Mutating a minibinder against ketosteroid isomerase

The target is ketosteroid isomerase from Pseudonocardiaceae.

Target sequence: MTDTATRSAVGIVEDGYAAFLRGDIPALLALLDPQVSWTEAEGSAYAGTFVGHDALVQGVFLPLGEDWESFTPVPAEFFHCGGTVIAVGAFEGTHRSTGASMTSRFAHLFRLRDGRIVEFESINDTYTVRAAMT

Starting binder sequence: NKHLDMMAELGLDPDDPETPLIMAATYMMRAKNAKKAEEAEKAIDNLGEFVKEYGGPKSPILANFVTPDRFKRIVKIFEKKKERLKAEEAAQ

Backbone model:
């Protein structure tokens, strides 16, 4: 609830987006608990709950890289309370096989413990993403 | 060994069974994010050499994920990107 605690937790989340943007998988995983619970929205082509680094890389990061020419989460606003950060923004992407571009609004929930992300949930406009894939 | 050097630079334990998958993902993302043909070519070459060297008995996880057919698709995708970058560079 202090300004310092808010900036630190939001800073960790911002570092995560930066690592994702540059494709720095080790840097991104270093911010995630080894047993992180990562949930993609049920309407997503990548839907599921992935527990741990291996499951996350195989189920989310690699398929995104393979499927999309570009796929960029662009956070615009951050909200922080206790150990929870919510990032609100949009995915911007171009699907590789269809050539379709899209913008899909998201809310990402991050729960932090001991300076690491222990839980993530993506809540987003899955229809818009799926429409670009077909 | 350039791959062991990369693992050390990235803080990855070469004996961790997840390290080979993370390394392959890293090379793939570098190819995806390349802004110059040289960068794309280097990343594609490193991915191919890494999968060949580390994909067998050292990493069943990597071998199961990067099947020969999937590897061919990945290489084709990023070779096309490399050629687009070459064309753009030549037009400048």
């Amino acid at each position: 609830m202090t300004d310092t605690a808010t900036r630190s937790a939001v800073g960790i989340v911002e570092d995560g987006y930066a690592a994702f943007l540059r494709g720095d998988i080790p840097a991104l995983l270093a911010l995630l608990d080894p047993q992180v619970s990562w949930t993609e929205a049920e309407g997503s082509a990548y839907a599921g709950t992935f527990v741990g680094h291996d499951a996350l890389v195989q189920g989310v990061f690699l398929p995104l890289g393979e499927d999309w020419e570009s796929f960029t989460p662009v956070p615009a606003e951050f909200f922080h309370c206790g150990g929870t950060v919510i990032a609100v923004g949009a995915f911007e992407g171009t699907h590789r096989s269809t050539g379709a571009s899209m913008t899909s609004r998201f809310a990402h929930l991050f729960r932090l413990r001991d300076g690491r992300i222990v839980e993530f949930e993506s809540i987003n406009d899955t229809y818009t993403v799926r429409a670009a894939m077909t | 060994n350039k791959h062991l050097d990369m693992m050390a630079e990235l803080g990855l334990d070469p004996d961790d069974p997840e390290t080979p998958l993370i390394m392959a993902a890293t090379y793939m993302m570098r190819a995806k994010n390349a802004k110059k043909a040289e960068e794309a070519e280097k990343a594609i070459d490193n991915l191919g050499e890494f999968v060949k060297e580390y994909g067998g008995p050292k990493s069943p996880i990597l071998a199961n994920f990067v099947t020969p057919d999937r590897f061919k698709r990945i290489v084709k995708i990023f070779e096309k990107k490399k050629e687009r970058l070459k064309a753009e560079e030549a037009a400048q």

All structures and effects described here are computational predictions, and none has been confirmed by experiment.

The first variant changes the binder's Asn33 to Val, Ile61 to Ser and Ile77 to Tyr. Asn33 hydrogen bonds to the backbone of target Arg22, Ile61 grazes target Asp54 and Gln58, and Ile77 rests on target Arg96. The result is a predicted loss, with no reliable placement of the binder. Valine cannot make the side-chain hydrogen bond, which may contribute, but the three effects cannot be separated.

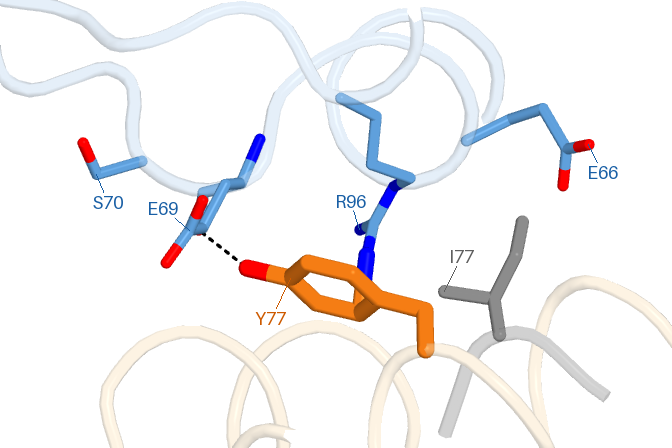
Ile77 to Tyr near target Glu66, Glu69, Ser70 and Arg96, with the old side chain gray, the new one orange and target residues blue. In every panel, a dashed line is a polar contact in that particular model; a bond that most other predictions lack is treated as absent in the text.

Leu10 to Ala shortens a side chain on binder helix 1 that lies against target Pro26. The calculation is indifferent, and the starting design remains the running best. Alanine still reaches the proline, so leucine's extra carbons seem to add little.

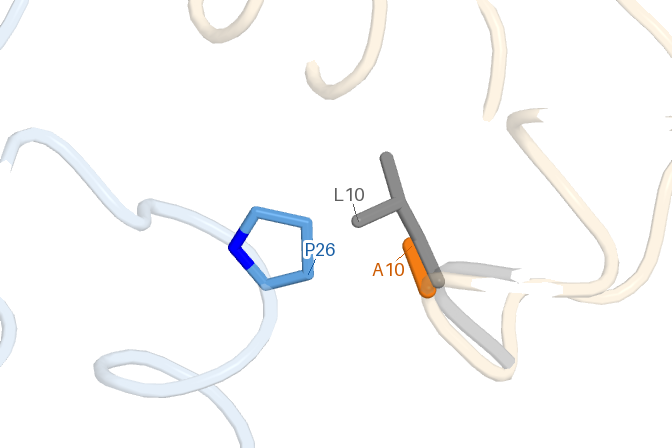
Leu10 to Ala beside target Pro26.

Next come Asn1 to Ser, Ala25 to Leu and Asn64 to Asp. Ala25, on binder helix 2, touches target Leu62, while neither asparagine has a lasting contact. This variant is strongly favored and becomes the running best. The binder shifts, and Leu25 settles against target Ile25, Pro26 and Val57. Ser1 makes no contact and Asp64 brushes target Gln58. Binder Glu18 trades target Asp54 for a hydrogen bond to His53, and binder Leu10 and Leu12 leave Pro26. Better filling of a hydrophobic patch by leucine is a plausible cause, though that mutation is not tested alone.

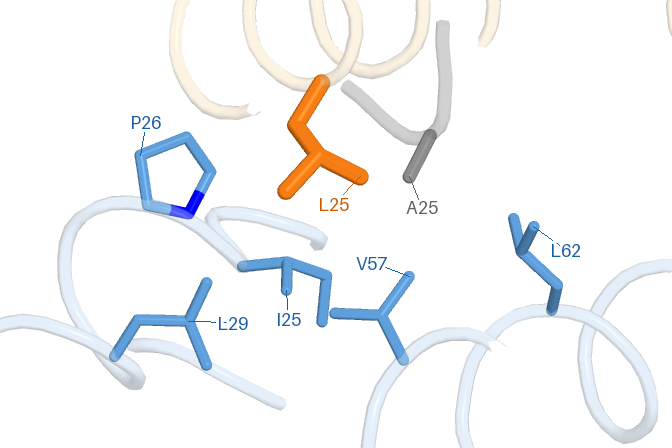
Ala25 to Leu among target Ile25, Pro26, Leu29, Val57 and Leu62.

Thr26 to Leu alters a residue on binder helix 2 that only skims target Pro26. A large predicted loss follows, and the binder has no dependable pose. So light a contact does not explain this, although leucine may crowd the site or the helix may need threonine's hydroxyl.

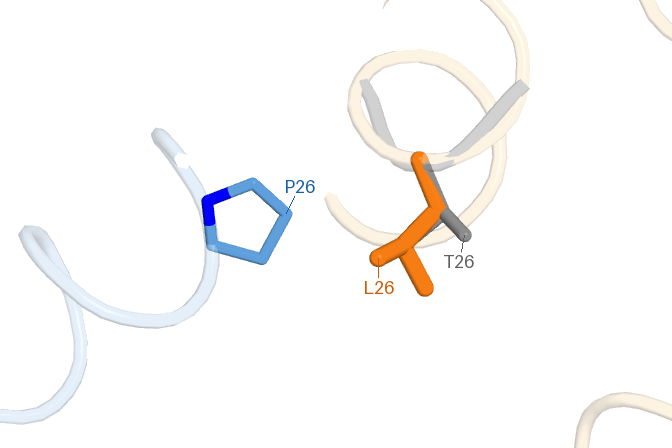
Thr26 to Leu near target Pro26, with the variant overlaid on the earlier pose.

Another variant combines Glu18 to Gln, Phe65 to Thr and Arg73 to Val. Glu18 hydrogen bonds to target His53, Phe65 lies on target Val57 and Leu62, and Arg73 forms a salt bridge with target Glu66. The calculation strongly disfavors it and finds no convincing complex. Two charges and a large hydrophobic ring disappear together, and any of them could matter.

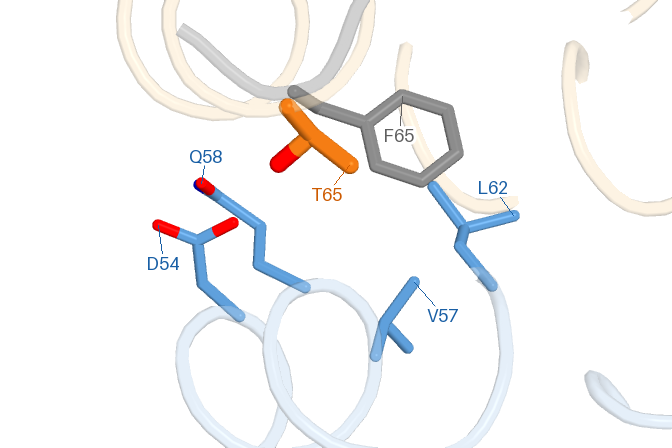
Phe65 to Thr near target Asp54, Val57, Gln58 and Leu62, overlaid on the earlier pose.

Phe65 to Met, made alone on binder helix 4, replaces the same ring over target Val57 and Leu62. It brings a predicted gain and is carried forward. Methionine keeps both contacts and adds target Asp54 and Gln58, while binder Met28 picks up Leu62. A flexible hydrophobic chain probably follows this surface better than a rigid ring.

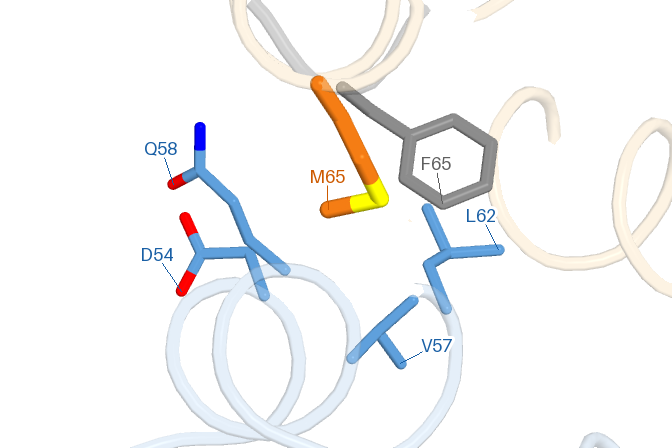
Phe65 to Met against target Asp54, Val57, Gln58 and Leu62.

On binder helix 5, Arg73 to Asp is paired with Ile77 to Tyr. Arg73 bridges to target Glu66, and Ile77 now contacts both Glu66 and Arg96 of the target. The pair is heavily disfavored, leaving the binder's position uncertain. Aspartate would put a negative charge near the glutamate, and tyrosine may be too bulky, but neither effect is isolated.

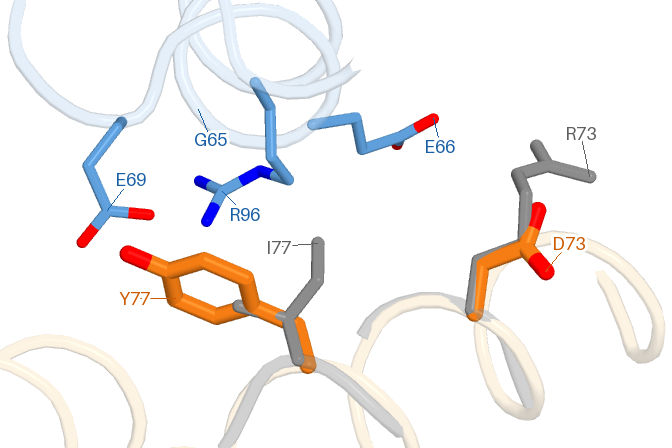
Arg73 to Asp and Ile77 to Tyr near target Gly65, Glu66, Glu69 and Arg96, overlaid on the earlier pose.

The following variant carries Met29 to Asp, Arg73 to Gln and Ile77 to Thr. Binder Met29 covers target Gly23 and Asp24, and the other two residues flank target Glu66. The predicted loss is large, and no trustworthy pose emerges. Repulsion between the new aspartate and target Asp24 could be compounding the removal of the salt bridge to Glu66.

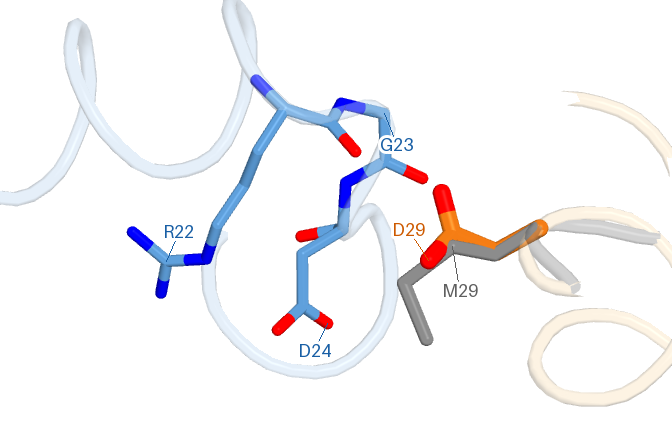
Met29 to Asp near target Arg22, Gly23 and Asp24, overlaid on the earlier pose.

Glu18 to Ile is tried with Met65 to Phe. Glu18 holds target His53, and Met65 spans target Asp54, Val57, Gln58 and Leu62. The calculation comes down firmly against this variant and cannot place it with confidence. Phenylalanine was less favored earlier but still allowed a defined complex, so losing the hydrogen bond at position 18 likely contributes.

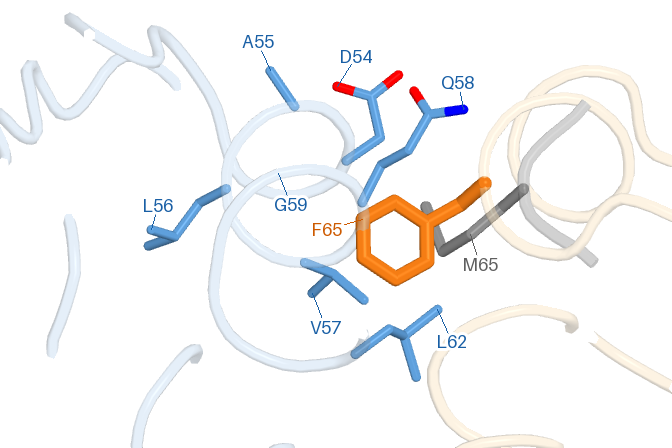
Met65 to Phe near target Asp54, Val57, Gln58 and Leu62, overlaid on the earlier pose.

Glu18 to His, Leu21 to Lys and Ile77 to Met change the binder residues that meet target His53, Val57 and the Glu66 and Arg96 pair, respectively. Together they give a large predicted loss. His18 has no steady partner, Lys21 forms a salt bridge with target Asp54, and Met77 keeps isoleucine's contacts. Binder Leu25 loses target Val57, Met28 loses target Leu62, and Asp64 sits near the like-charged target Asp54. The new salt bridge apparently cannot make up for the missing hydrogen bond and looser hydrophobic packing.

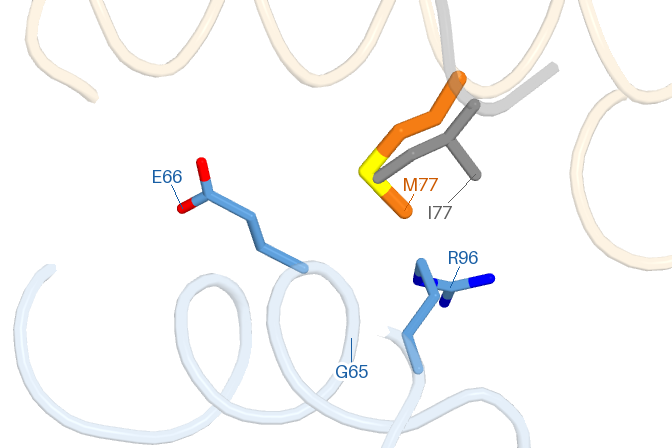
Ile77 to Met beside target Gly65, Glu66 and Arg96.

The binder next receives Glu18 to Thr, Thr26 to Val and Ile77 to Trp, at positions touching target His53, Pro26 and the Glu66 and Arg96 pair. This set is strongly disfavored, with no credible pose. Threonine may be too short to reach His53, valine lacks the hydroxyl at position 26, and tryptophan is far larger than isoleucine. Their separate costs are unknown.

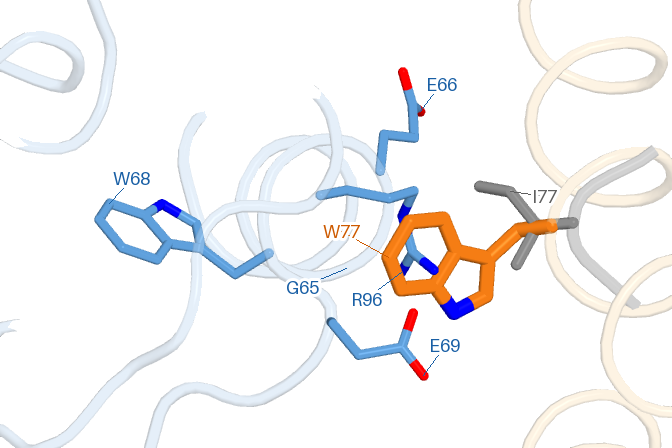
Ile77 to Trp near target Gly65, Glu66, Trp68, Glu69 and Arg96, overlaid on the earlier pose.

Met28 to Asp changes a side chain on binder helix 2 that leans on target Leu62. This single mutation produces a large predicted loss. Aspartate makes no lasting contact, and binder Met65 loses target Asp54. A short, charged group probably suits the hydrophobic surroundings poorly, and it may also weaken the helix.

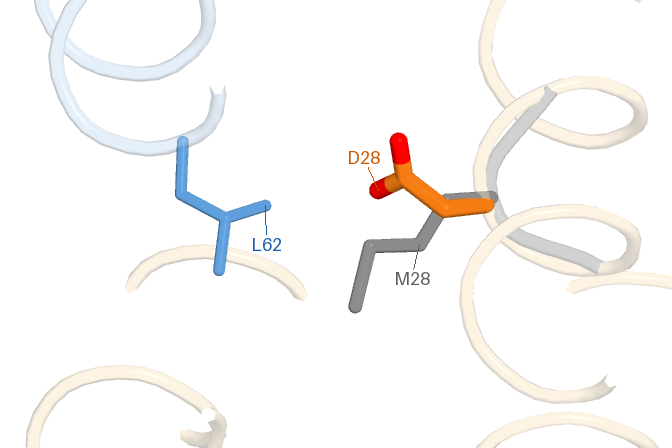
Met28 to Asp beside target Leu62.

Pro68 to Ser, in a binder loop, accompanies Ile74 to Val on helix 5. Neither original residue touches the target consistently. The variant is favored by the calculation and becomes the running best. Ser68 stays out of contact, but Val74 now nestles against target Leu62 and Glu66. Binder Arg70 gains target Pro63, and Asp64 hydrogen bonds to target Gln58 despite lying near Asp54. In exchange, binder Leu25, Met28 and Met65 give up target Ile25, Leu62 and Asp54, respectively. The smaller side chain, the freer loop or both may let helix 5 sit closer.

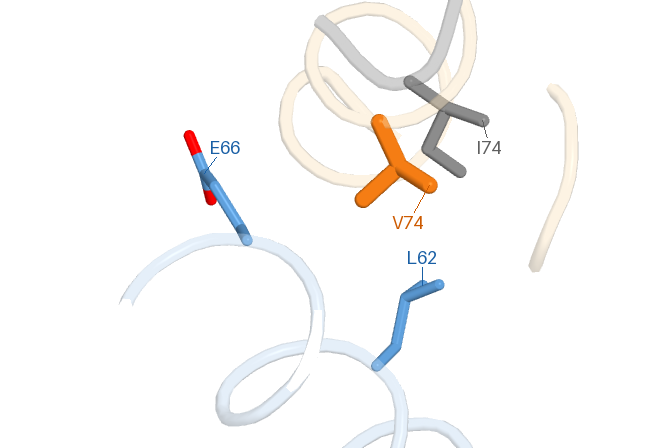
Ile74 to Val against target Leu62 and Glu66.

Asn33 to Lys is combined with Glu38 to Ala and Glu41 to Gln. Asn33 bonds to the backbone of target Arg22, while the two glutamates on binder helix 3 have no regular partner. The outcome is a predicted loss. Lys33 only brushes Arg22, positions 38 and 41 remain out of contact, and binder Arg70 loses its packing on target Glu66 and its salt bridge to Asp67. The missing hydrogen bond is a likely contributor, as it may have been with valine.

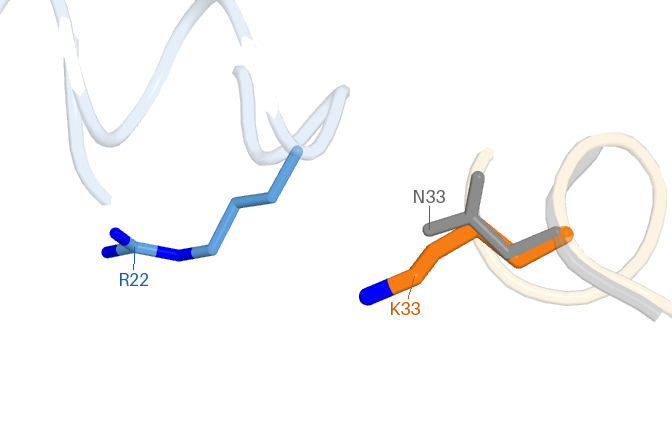
Asn33 to Lys beside target Arg22.

Arg30 to Glu reverses a charge on binder helix 2, at a position with no steady target contact. The calculation disfavors it. Glu30 is also out of contact, and binder Leu21 and Met65 actually gain target Asp54 and Leu62, respectively. The contacts do not account for the result, though added negative charge may be unwelcome near an acidic target surface.

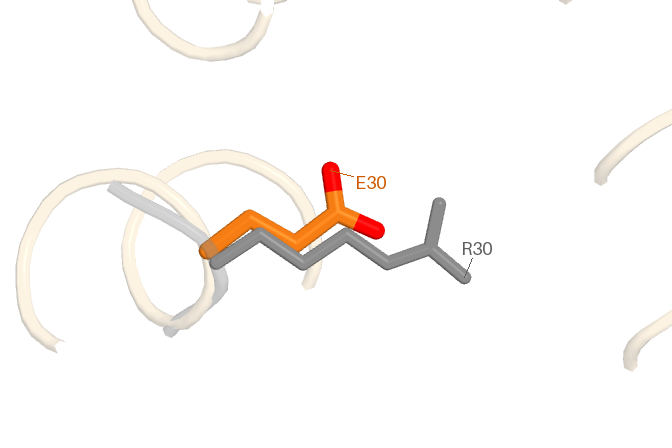
Arg30 to Glu, with no target residue close enough to draw.

Arg30 to Glu returns alongside Glu38 to Ala and Ala87 to Glu, all at binder positions without stable target contacts. Again there is a predicted loss. None of the new side chains engages the target, but binder Leu25 and Met29 move from target Pro26 and Asp24 toward target Ile25, and Asn33 loses its hydrogen bond. Since Arg30 to Glu is disfavored alone, it may be enough to explain this.

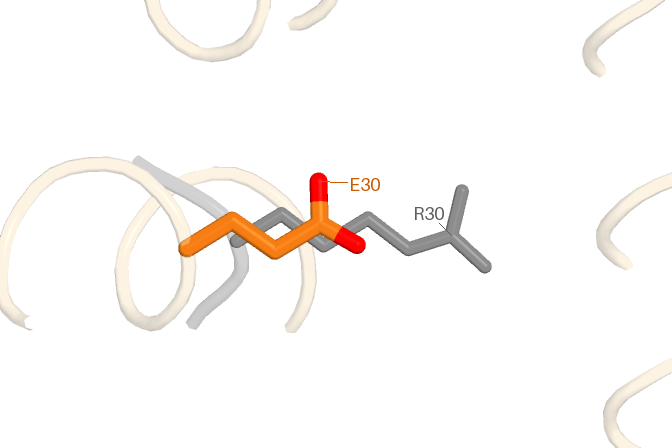
Arg30 to Glu in the combined variant, with no target residue close enough to draw.

Pro57 to Lys alters a binder loop residue that has no persistent contact with the target. The prediction is essentially unchanged, and the running best stays. Lysine finds no partner either, suggesting that this position has little bearing on the interface.

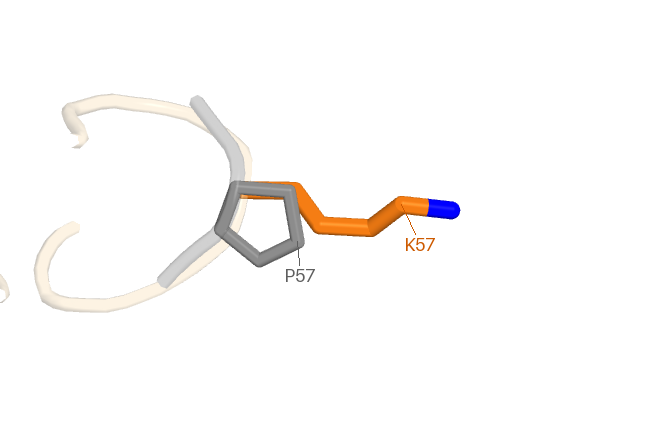
Pro57 to Lys, with no target residue close enough to draw.

The overall best design carries Asn1 to Ser, Ala25 to Leu, Asn64 to Asp, Phe65 to Met, Pro68 to Ser and Ile74 to Val. It represents a large predicted gain over the start, and its interface is modelled with confidence.

Final binder sequence: SKHLDMMAELGLDPDDPETPLIMALTYMMRAKNAKKAEEAEKAIDNLGEFVKEYGGPKSPILADMVTSDRFKRVVKIFEKKKERLKAEEAAQ

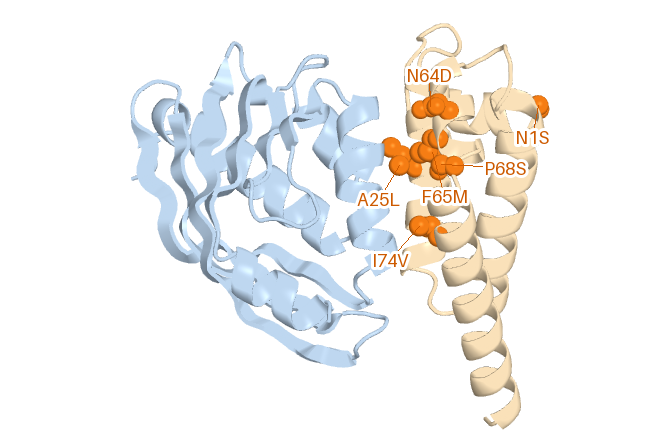
The final complex, with the target pale blue, the binder pale orange and side chains that differ from the start shown as orange spheres.

For this target, the predictions favor medium-sized hydrophobic side chains at the center of the interface. Binder Ile22 and Leu25 cover target Pro26, Leu25 also reaches Val57, and Val74 meets Leu62. Binder Met29 lies over the target's Gly23 and Asp24 loop. At binder position 65, beside target Gln58, flexible methionine is preferred to phenylalanine.

Around this center, the calculation favors specific polar partners: binder Glu18 for target His53, Asn33 for the Arg22 backbone and Asp64 for Gln58. The target's acidic Glu66 and Asp67 are matched by binder Arg70, with Arg73 also bridging to Glu66 and Ile77 packed between Glu66 and Arg96. Every variant replacing Glu18, Asn33, Arg73 or Ile77 is disfavored, although each carries other mutations too.

The clearest things to avoid, because each is a predicted loss on its own, are leucine at binder position 26, aspartate at 28 and glutamate at 30. Large aromatic residues at 77 and acidic residues at 29 or 73 also look unpromising, on weaker evidence. Binder positions 10 and 57 tolerate the replacements tried, with no predicted benefit.